Side-chain changes in a minibinder against 6-carboxy-5,6,7,8-tetrahydropterin synthase

The starting design is a 79-residue minibinder that lies against 6-carboxy-5,6,7,8-tetrahydropterin synthase using its second helix, its third strand and the loop between them. All structures and binding outcomes described here are computed predictions, not measurements.

Target sequence: MLTITRKLEFDAGHRIPDHKSQCRNLHGHRYTLEITLVGAVIEVEGSSDNGMIMDFSDIKTLAKQHLVDVWDHAFLVYEKDTAVRDFLATLPDHKTVIIDRIPTVENLARTAYDILKAAYKDHYGTGLHLQKLVLHETPNCWAEISEDR

Starting binder sequence: GKLLMLLKINDREAEVVVESPEQGPAKQQEAIDFLDRMRDDGVISDSEHEPAVLMVKMAVGMYLVFPDDNTDLDLELNN

Predicted starting complex, target first:
């Protein structure tokens, strides 16, 4: 069984809505994304895939295309945080990504995992799949999502 | 209210406080000047500098629209 780990980085802003405060806490971080993929060689008698060498060159490219380049330079805003969404919509040259969960590091990791799991399944089928994703918000604050089985 | 901008890049730090909307442009430039120095000193790249400047502009813009609220920007870049 082959495991492959890649690290990628992106810079993004976010905020956690606090309806009890007249304070608008904005946070900007360099996130570090670690992804671990597990490869399995499938040998089927008579299959054109028998003995084929898997090409892993697209692992980082897919992560960038579907997640990292999308979130990089963006403000990650919760869809129901309407005051901030409305403000951000008035800004020229600003990139906003709307997240359907409050953008805690835990929820961002879950969202990233779901996105990349689908992307790797579409590209590699059964040959390689996403086993684990770790998203660091700071060196000392991270969330980890792994497949259950 | 006030805008507090805390900018932390590795072991370097700047704090910029906007106490009224009239200070907005000058204090925005002060924060950008710090980020420009970090880029010029090679502490951050152009690709790291750009989003940091956008965050400063967003924080100042938000404070100018909602000046009765306190606004905090906590920007942290670690390499």
């Amino acid at each position: 069984m082959l495991t492959i780990t890649r690290k990628l980085e992106f810079d993004a802003g976010h905020r956690i809505p606090d309806h009890k405060s007249q304070c608008r806490n904005l946070h900007g971080h360099r996130y570090t994304l670690e992804i671990t993929l597990v490869g399995a060689v499938i040998e089927v008698e008579g299959s054109s895939d028998n003995g084929m060498i898997m090409d892993f060159s697209d692992i980082k490219t897919l992560a960038k295309q579907h997640l990292v380049d999308v979130w990089d330079h963006a403000f990650l805003v919760y869809e129901k945080d309407t005051a901030v969404r409305d403000f951000l919509a008035t800004l020229p040259d600003h990139k906003t990504v709307i997240i359907d969960r409050i953008p805690t590091v835990e929820n961002l990791a879950r969202t990233a995992y779901d996105i990349l799991k689908a992307a790797y399944k579409d590209h590699y089928g059964t040959g390689l799949h996403l086993q684990k994703l770790v998203l660091h918000e700071t060196p000392n604050c991270w969330a980890e999502i792994s497949e259950d089985r | 209210g006030k805008l507090l901008m805390l900018l932390k890049i590795n072991d370097r730090e700047a704090e910029v406080v906007v106490e009224s909307p009239e200070q907005g442009p000058a204090k925005q430039q002060e924060a950008i000047d710090f980020l420009d120095r970090m880029r010029d000193d090679g502490v951050i790249s152009d690709s790291e500098h750009e989003p940091a400047v956008l965050m400063v502009k967003m924080a100042v813009g938000m404070y100018l629209v909602f000046p009765d609220d306190n606004t905090d920007l906590d920007l942290e870049l670690n390499n």

The binder strand pairs with a target strand, with Asn70, Asp72, Asp74 and Glu76 making backbone hydrogen bonds along target Gln22, Arg24, Leu26 and Gly28. On the binder helix, Met55, Met58, Met62 and Val65 cover a largely hydrophobic target surface that includes Leu26, Phe75, Val84, Phe87 and Leu88. Salt bridges flank this region, joining binder Glu48 to target Arg30 and binder Asp69 to target Arg24. Each mutant below is made from, and compared with, the current lead, which at first is the starting design.

The M55R mutant ranks far worse. Binder Met55 rests against target Gly13 and Phe75, a setting suited to a flexible, nonpolar side chain. No reliable pose is obtained with arginine, but a likely explanation is that its long, charged side chain is poorly accommodated between the target backbone and an aromatic ring.

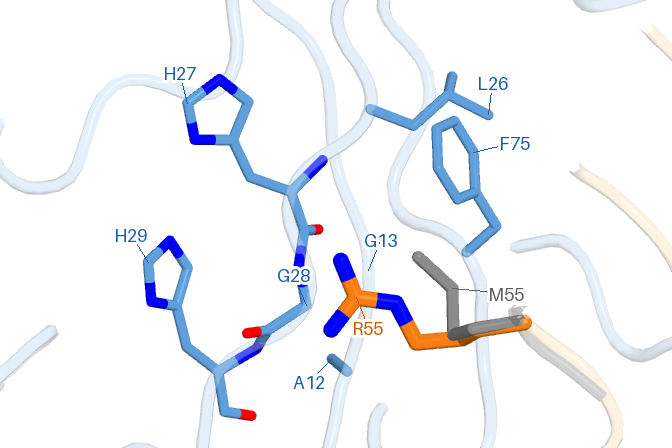
M55R overlaid on the earlier pose near target Gly13 and Phe75, with the old side chain in gray, the new one in orange and target residues in blue. Dashes in these pictures mark polar contacts in a single prediction; the text goes by what most predictions agree on, which may be fewer bonds.

With M62Y, predicted binding is reduced. The binder methionine reaches from the helix to target Arg24, Leu26, Val84 and Phe87. The mutant's placement is uncertain, so it can only be inferred that a rigid ring with a polar tip fits among these residues less well than a chain that can bend.

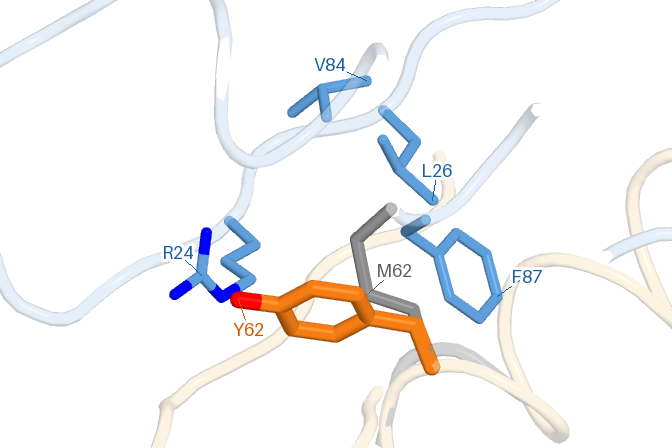
M62Y overlaid on the earlier pose among target Arg24, Leu26, Val84 and Phe87.

L73E is computed to be strongly unfavorable. Binder Leu73 lies against target Leu26, adding a hydrophobic contact across the paired strands. The mutant has no dependable pose, but glutamate would presumably weaken that contact and put a charge beside a nonpolar side chain.

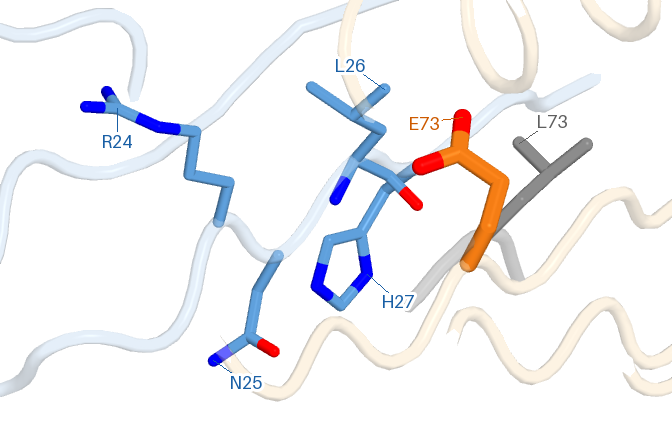
L73E superimposed on the earlier pose beside target Arg24, Asn25, Leu26 and His27.

The D74L change greatly reduces predicted binding. Binder Asp74 hydrogen-bonds to target Leu26 and Gly28 through its backbone, which leucine could in principle also do, yet the mutant cannot be placed with confidence. These contacts do not explain the loss, which cautions against assuming that a backbone-bonded position accepts any side chain.

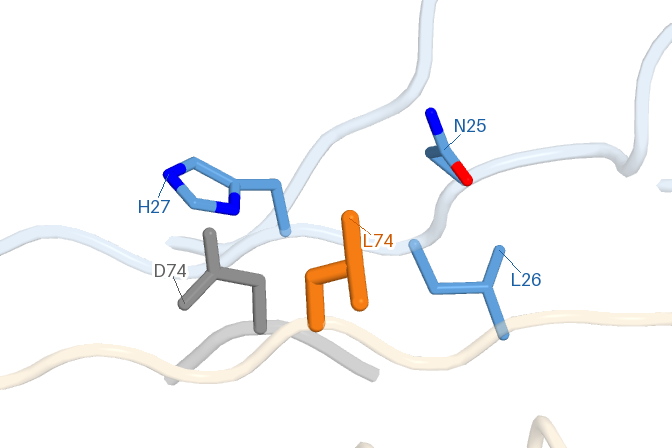
D74L beside target Asn25, Leu26 and His27.

N79D leaves predicted binding essentially unchanged. The hydrogen bond from the binder's last residue to target Arg30 becomes a salt bridge, and binder Asp74 gains contact with target His27. A charge pair at a chain end may be too mobile or too exposed to water to add much, and the change is not kept.

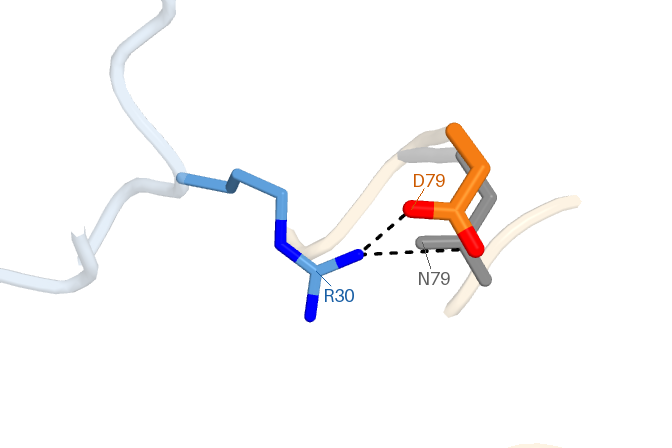
N79D with target Arg30.

The double mutant L73E/N79F ranks far worse and yields no trustworthy pose. It replaces both the binder leucine that meets target Leu26 and the asparagine that hydrogen-bonds to target Arg30. Because L73E alone gives a large predicted loss, it could account for this result, and the effect of the phenylalanine remains unknown.

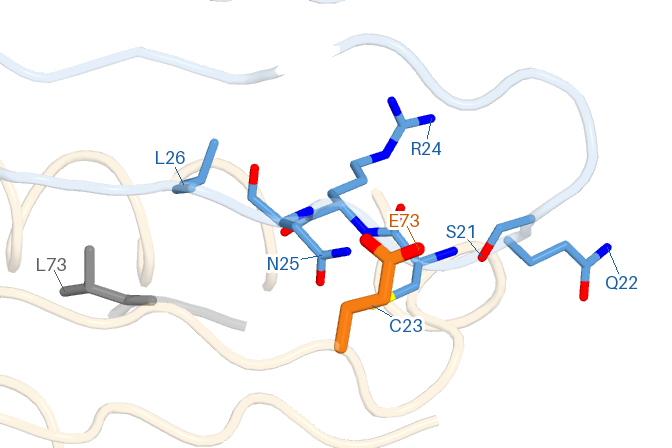
L73E overlaid on the earlier pose along target Ser21 through Leu26.

T71E/N78L is predicted to be very harmful. In the current lead, binder Thr71 touches target Arg24 near one end of the strand, and binder Asn78 touches target Pro139 beyond the other. Glutamate might seem a natural partner for the arginine, but there is no reliable model to show such a pairing, and the loss cannot be assigned to either change alone.

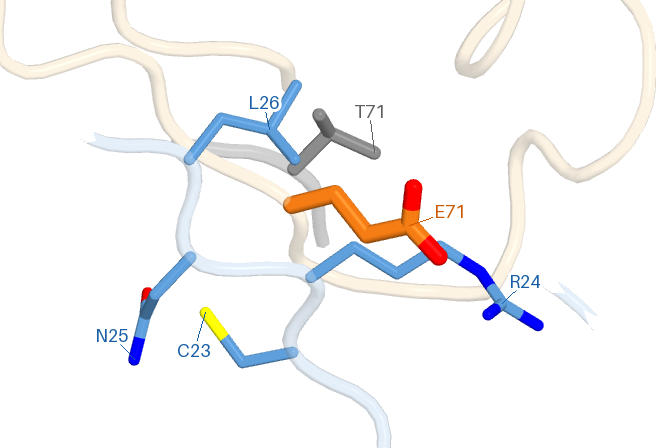
T71E superimposed on the earlier pose near target Cys23, Arg24, Asn25 and Leu26.

The E76H mutant ranks worse. Binder Glu76 continues the strand pairing through a backbone hydrogen bond to target Gly28, and with histidine the arrangement of the complex becomes uncertain. Since that bond does not involve the side chain, the contacts offer no clear reason for the decline.

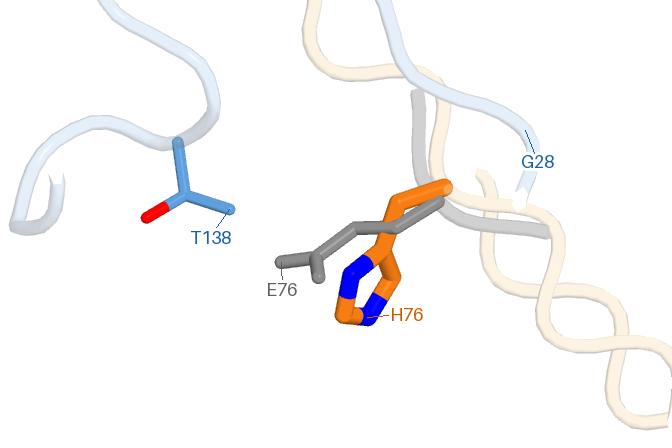
E76H near target Gly28 and Thr138.

S47E is predicted to be harmless, with no real gain. Serine and glutamate at this binder helix position both only graze target Asp11 and His73, while elsewhere binder Asp69 loses contact with target Gln22. The position is probably peripheral enough to leave the new charge in solvent. Ser47 is retained.

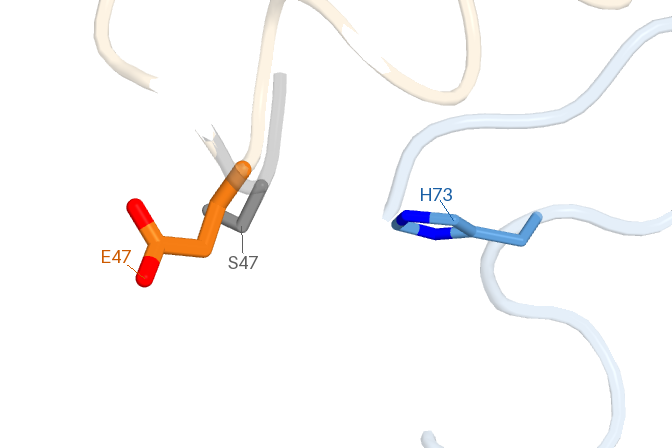
S47E near target His73.

With D69E, predicted binding is again about the same. The longer acid in the binder loop keeps the salt bridge to target Arg24 but no longer touches Gln22, and binder Asp74 picks up a contact with target His27. Either acid appears able to reach the flexible arginine, and the current lead keeps its aspartate.

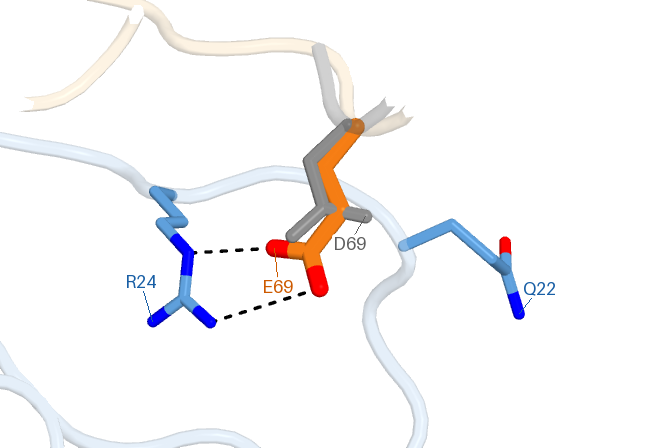
D69E with target Gln22 and Arg24.

L73W is computed to be unfavorable. Tryptophan keeps a hydrophobic side chain at the binder position facing target Leu26, but gives no well-defined complex. Taken with L73E, this suggests that the site is sensitive to size and shape as well as polarity, with leucine fitting better than a broad indole ring.

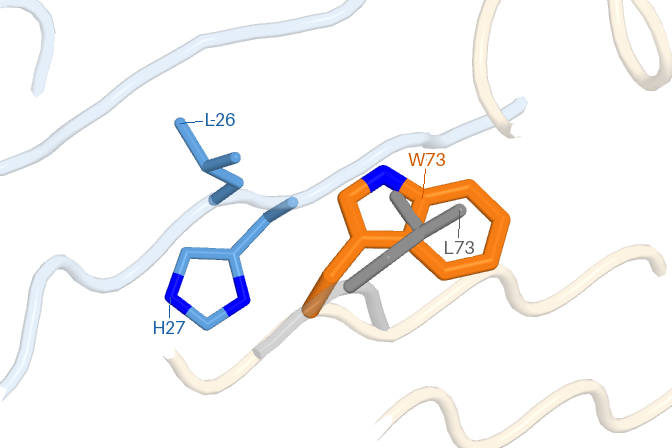
L73W beside target Leu26 and His27.

Predicted binding falls sharply for S47Y/D69A, and the pose is left unresolved. Alanine cannot form the salt bridge that binder Asp69 makes with target Arg24, while tyrosine adds bulk where binder Ser47 just brushes target Asp11 and His73. Loss of the charge pair is a plausible cause, but neither change is tested alone, and tolerance of glutamate at position 47 need not extend to tyrosine.

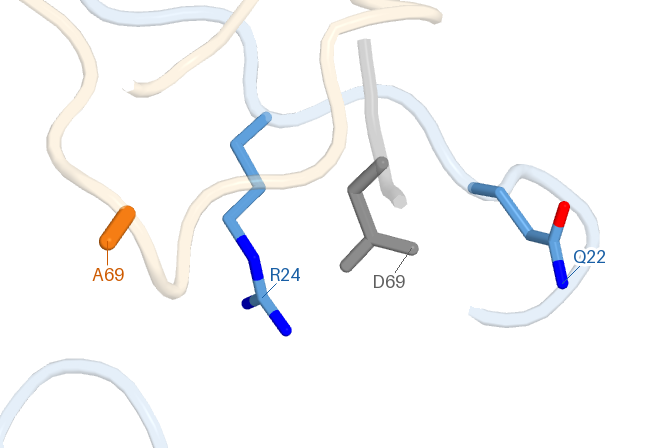
D69A overlaid on the earlier pose near target Gln22 and Arg24.

M55I reduces predicted binding. Isoleucine is nonpolar like the binder methionine it replaces, but it is shorter and branches close to the backbone, so it may fit less well against target Gly13 and Phe75. No reliable pose is available to confirm this. The penalty is smaller than for arginine, consistent with a site that prefers a side chain both uncharged and slender.

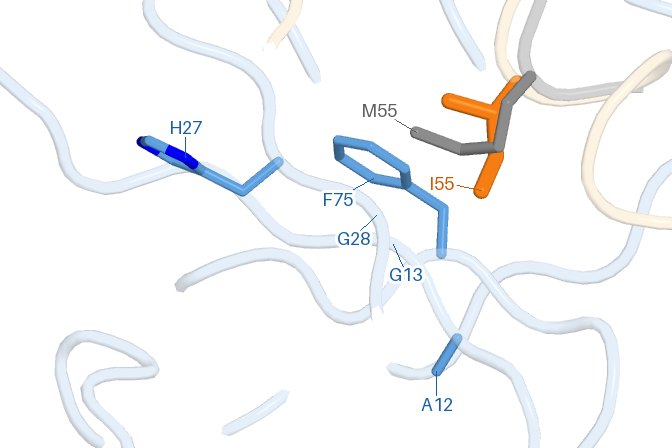
M55I among target Ala12, Gly13, His27, Gly28 and Phe75.

E48M improves predicted binding, and this mutant becomes the current lead. Binder residue 48 gives up its salt bridge with target Arg30 but still lies against that residue. Binder Met58 gains contact with target His94 and binder Leu77 with target His29, while binder Asn79 loses its hydrogen bond to Arg30. Methionine may suit the nonpolar stem of the arginine, and removing a negative charge near target Asp11 may also help. A modelled salt bridge is therefore not always the best use of a position.

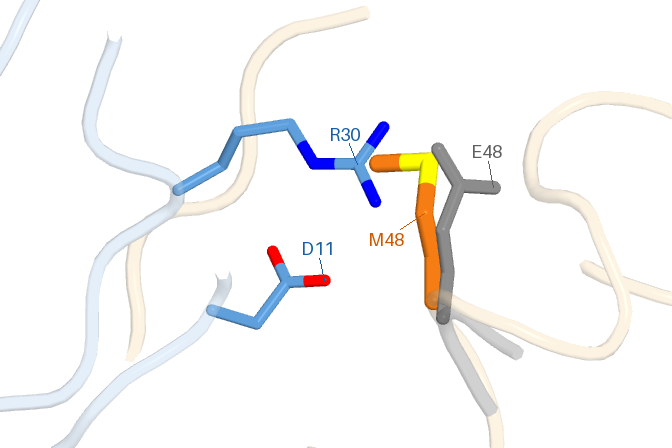
E48M with target Asp11 and Arg30.

L54Q/D72Q ranks better, and both changes are carried forward alongside E48M. Binder Leu54 only skims target His94, and the glutamine replacing it has no persistent target contact. Binder Gln72 preserves the backbone hydrogen bonds to target Arg24 and Leu26, while binder Thr71 loses contact with Arg24. The contacts do not account for the gain. Glutamine generally suits a strand better than aspartate does, and a polar residue may suit position 54 if it is exposed, but neither change can be credited separately.

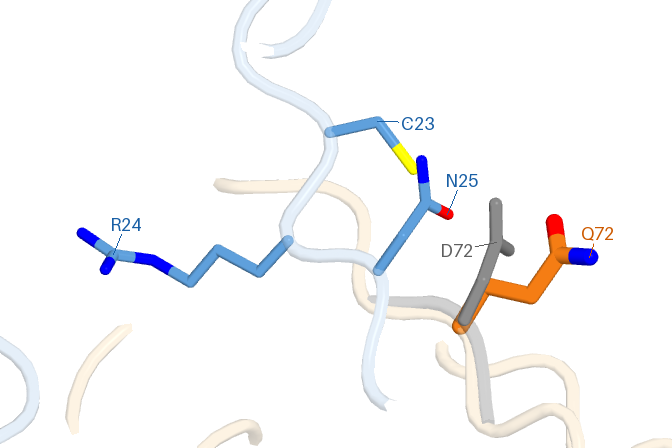
D72Q beside target Cys23, Arg24 and Asn25.

P51F is computed to be strongly favorable and joins the current lead. Binder Pro51 touches target Asp11 and His73; phenylalanine keeps both contacts and also reaches target Ala12 and Gly28. The hydrogen bond from binder Asn79 to target Arg30 returns as well. The ring probably fills space left open above the small alanine and glycine. Replacing proline, which lacks a backbone amide hydrogen, may also steady the binder helix.

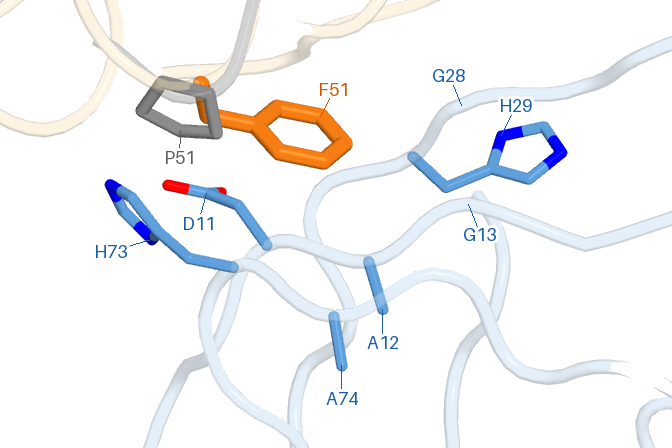
P51F among target Asp11, Ala12, Gly28 and His73.

The M48L mutant ranks about level with the current lead, so Met48 stays. Leucine maintains the contact with target Arg30 and adds one with Asp11, while binder Leu77 loses its contact with Arg30. The similar showing of the two residues suggests that nonpolar character matters more here than exact shape.

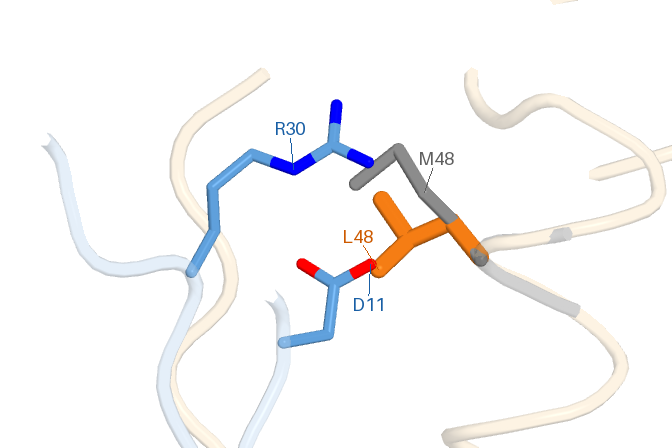
M48L with target Asp11 and Arg30.

M62D/E76L is predicted to be very harmful and is not kept. The binder shifts to a different pose. Its residue 62 leaves target Arg24, Leu26, Val84 and Phe87 to form a salt bridge with target Arg6, and its residue 76 trades the backbone bond to target Gly28 for contact with target Met1. Binder Phe66 and Asp69 both lose target Arg24, and binder Asn70 loses target Cys23. A short, charged aspartate probably suits the hydrophobic surface poorly, although E76L may contribute too, given that E76H is also unfavorable.

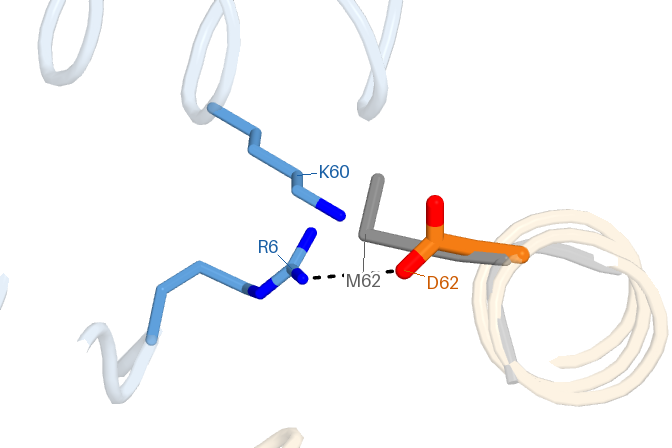
M62D near target Arg6 and Lys60, with the earlier binder overlaid on the new pose.

The best design overall is E48M/P51F/L54Q/D72Q. It ranks far better than the starting design, and its interface is predicted with confidence. The model retains the paired strands and the methionine-rich helix face, and also shows binder Ser47 hydrogen-bonded to target His73.

Final binder sequence: GKLLMLLKINDREAEVVVESPEQGPAKQQEAIDFLDRMRDDGVISDSMHEFAVQMVKMAVGMYLVFPDDNTQLDLELNN

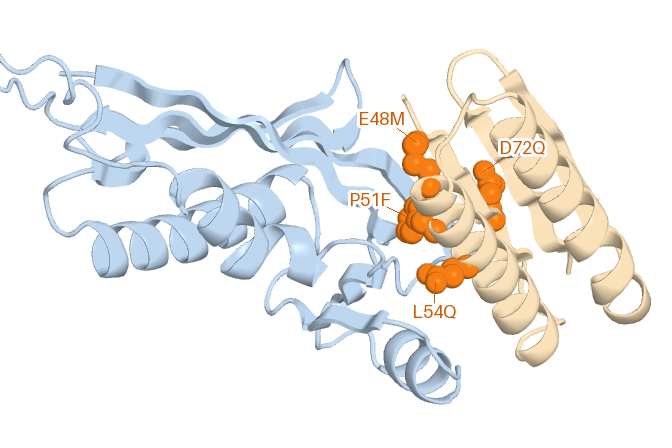
The whole final complex, with the target in pale blue, the binder in pale orange and the side chains that differ from the start as orange spheres.

For this target, the predictions favor a binder that pairs a strand with the target backbone from Arg24 to Gly28 and covers the neighboring surface with nonpolar helix residues. On the binder helix, they favor phenylalanine at position 51, reaching target Ala12 and Gly28, and flexible methionines at 55 and 62, against target Phe75 and the Leu26, Val84 and Phe87 patch respectively. Methionine or leucine suits binder position 48 beside target Arg30. In the binder loop and strand, they favor an acid at 69 for target Arg24, leucine at 73 against target Leu26, and retention of Asp74 and Glu76. Glutamines at 54 and 72 are supported only as a pair, while Glu47 and Asp79 are tolerated without benefit.

The predictions argue against arginine or isoleucine at binder position 55, tyrosine at 62, glutamate or tryptophan at 73, leucine at 74 and histidine at 76, as well as the combinations T71E/N78L, S47Y/D69A and M62D/E76L. Broadly, they favor keeping charge out of the hydrophobic center of the interface and adding bulk only where small target residues appear to leave room for it.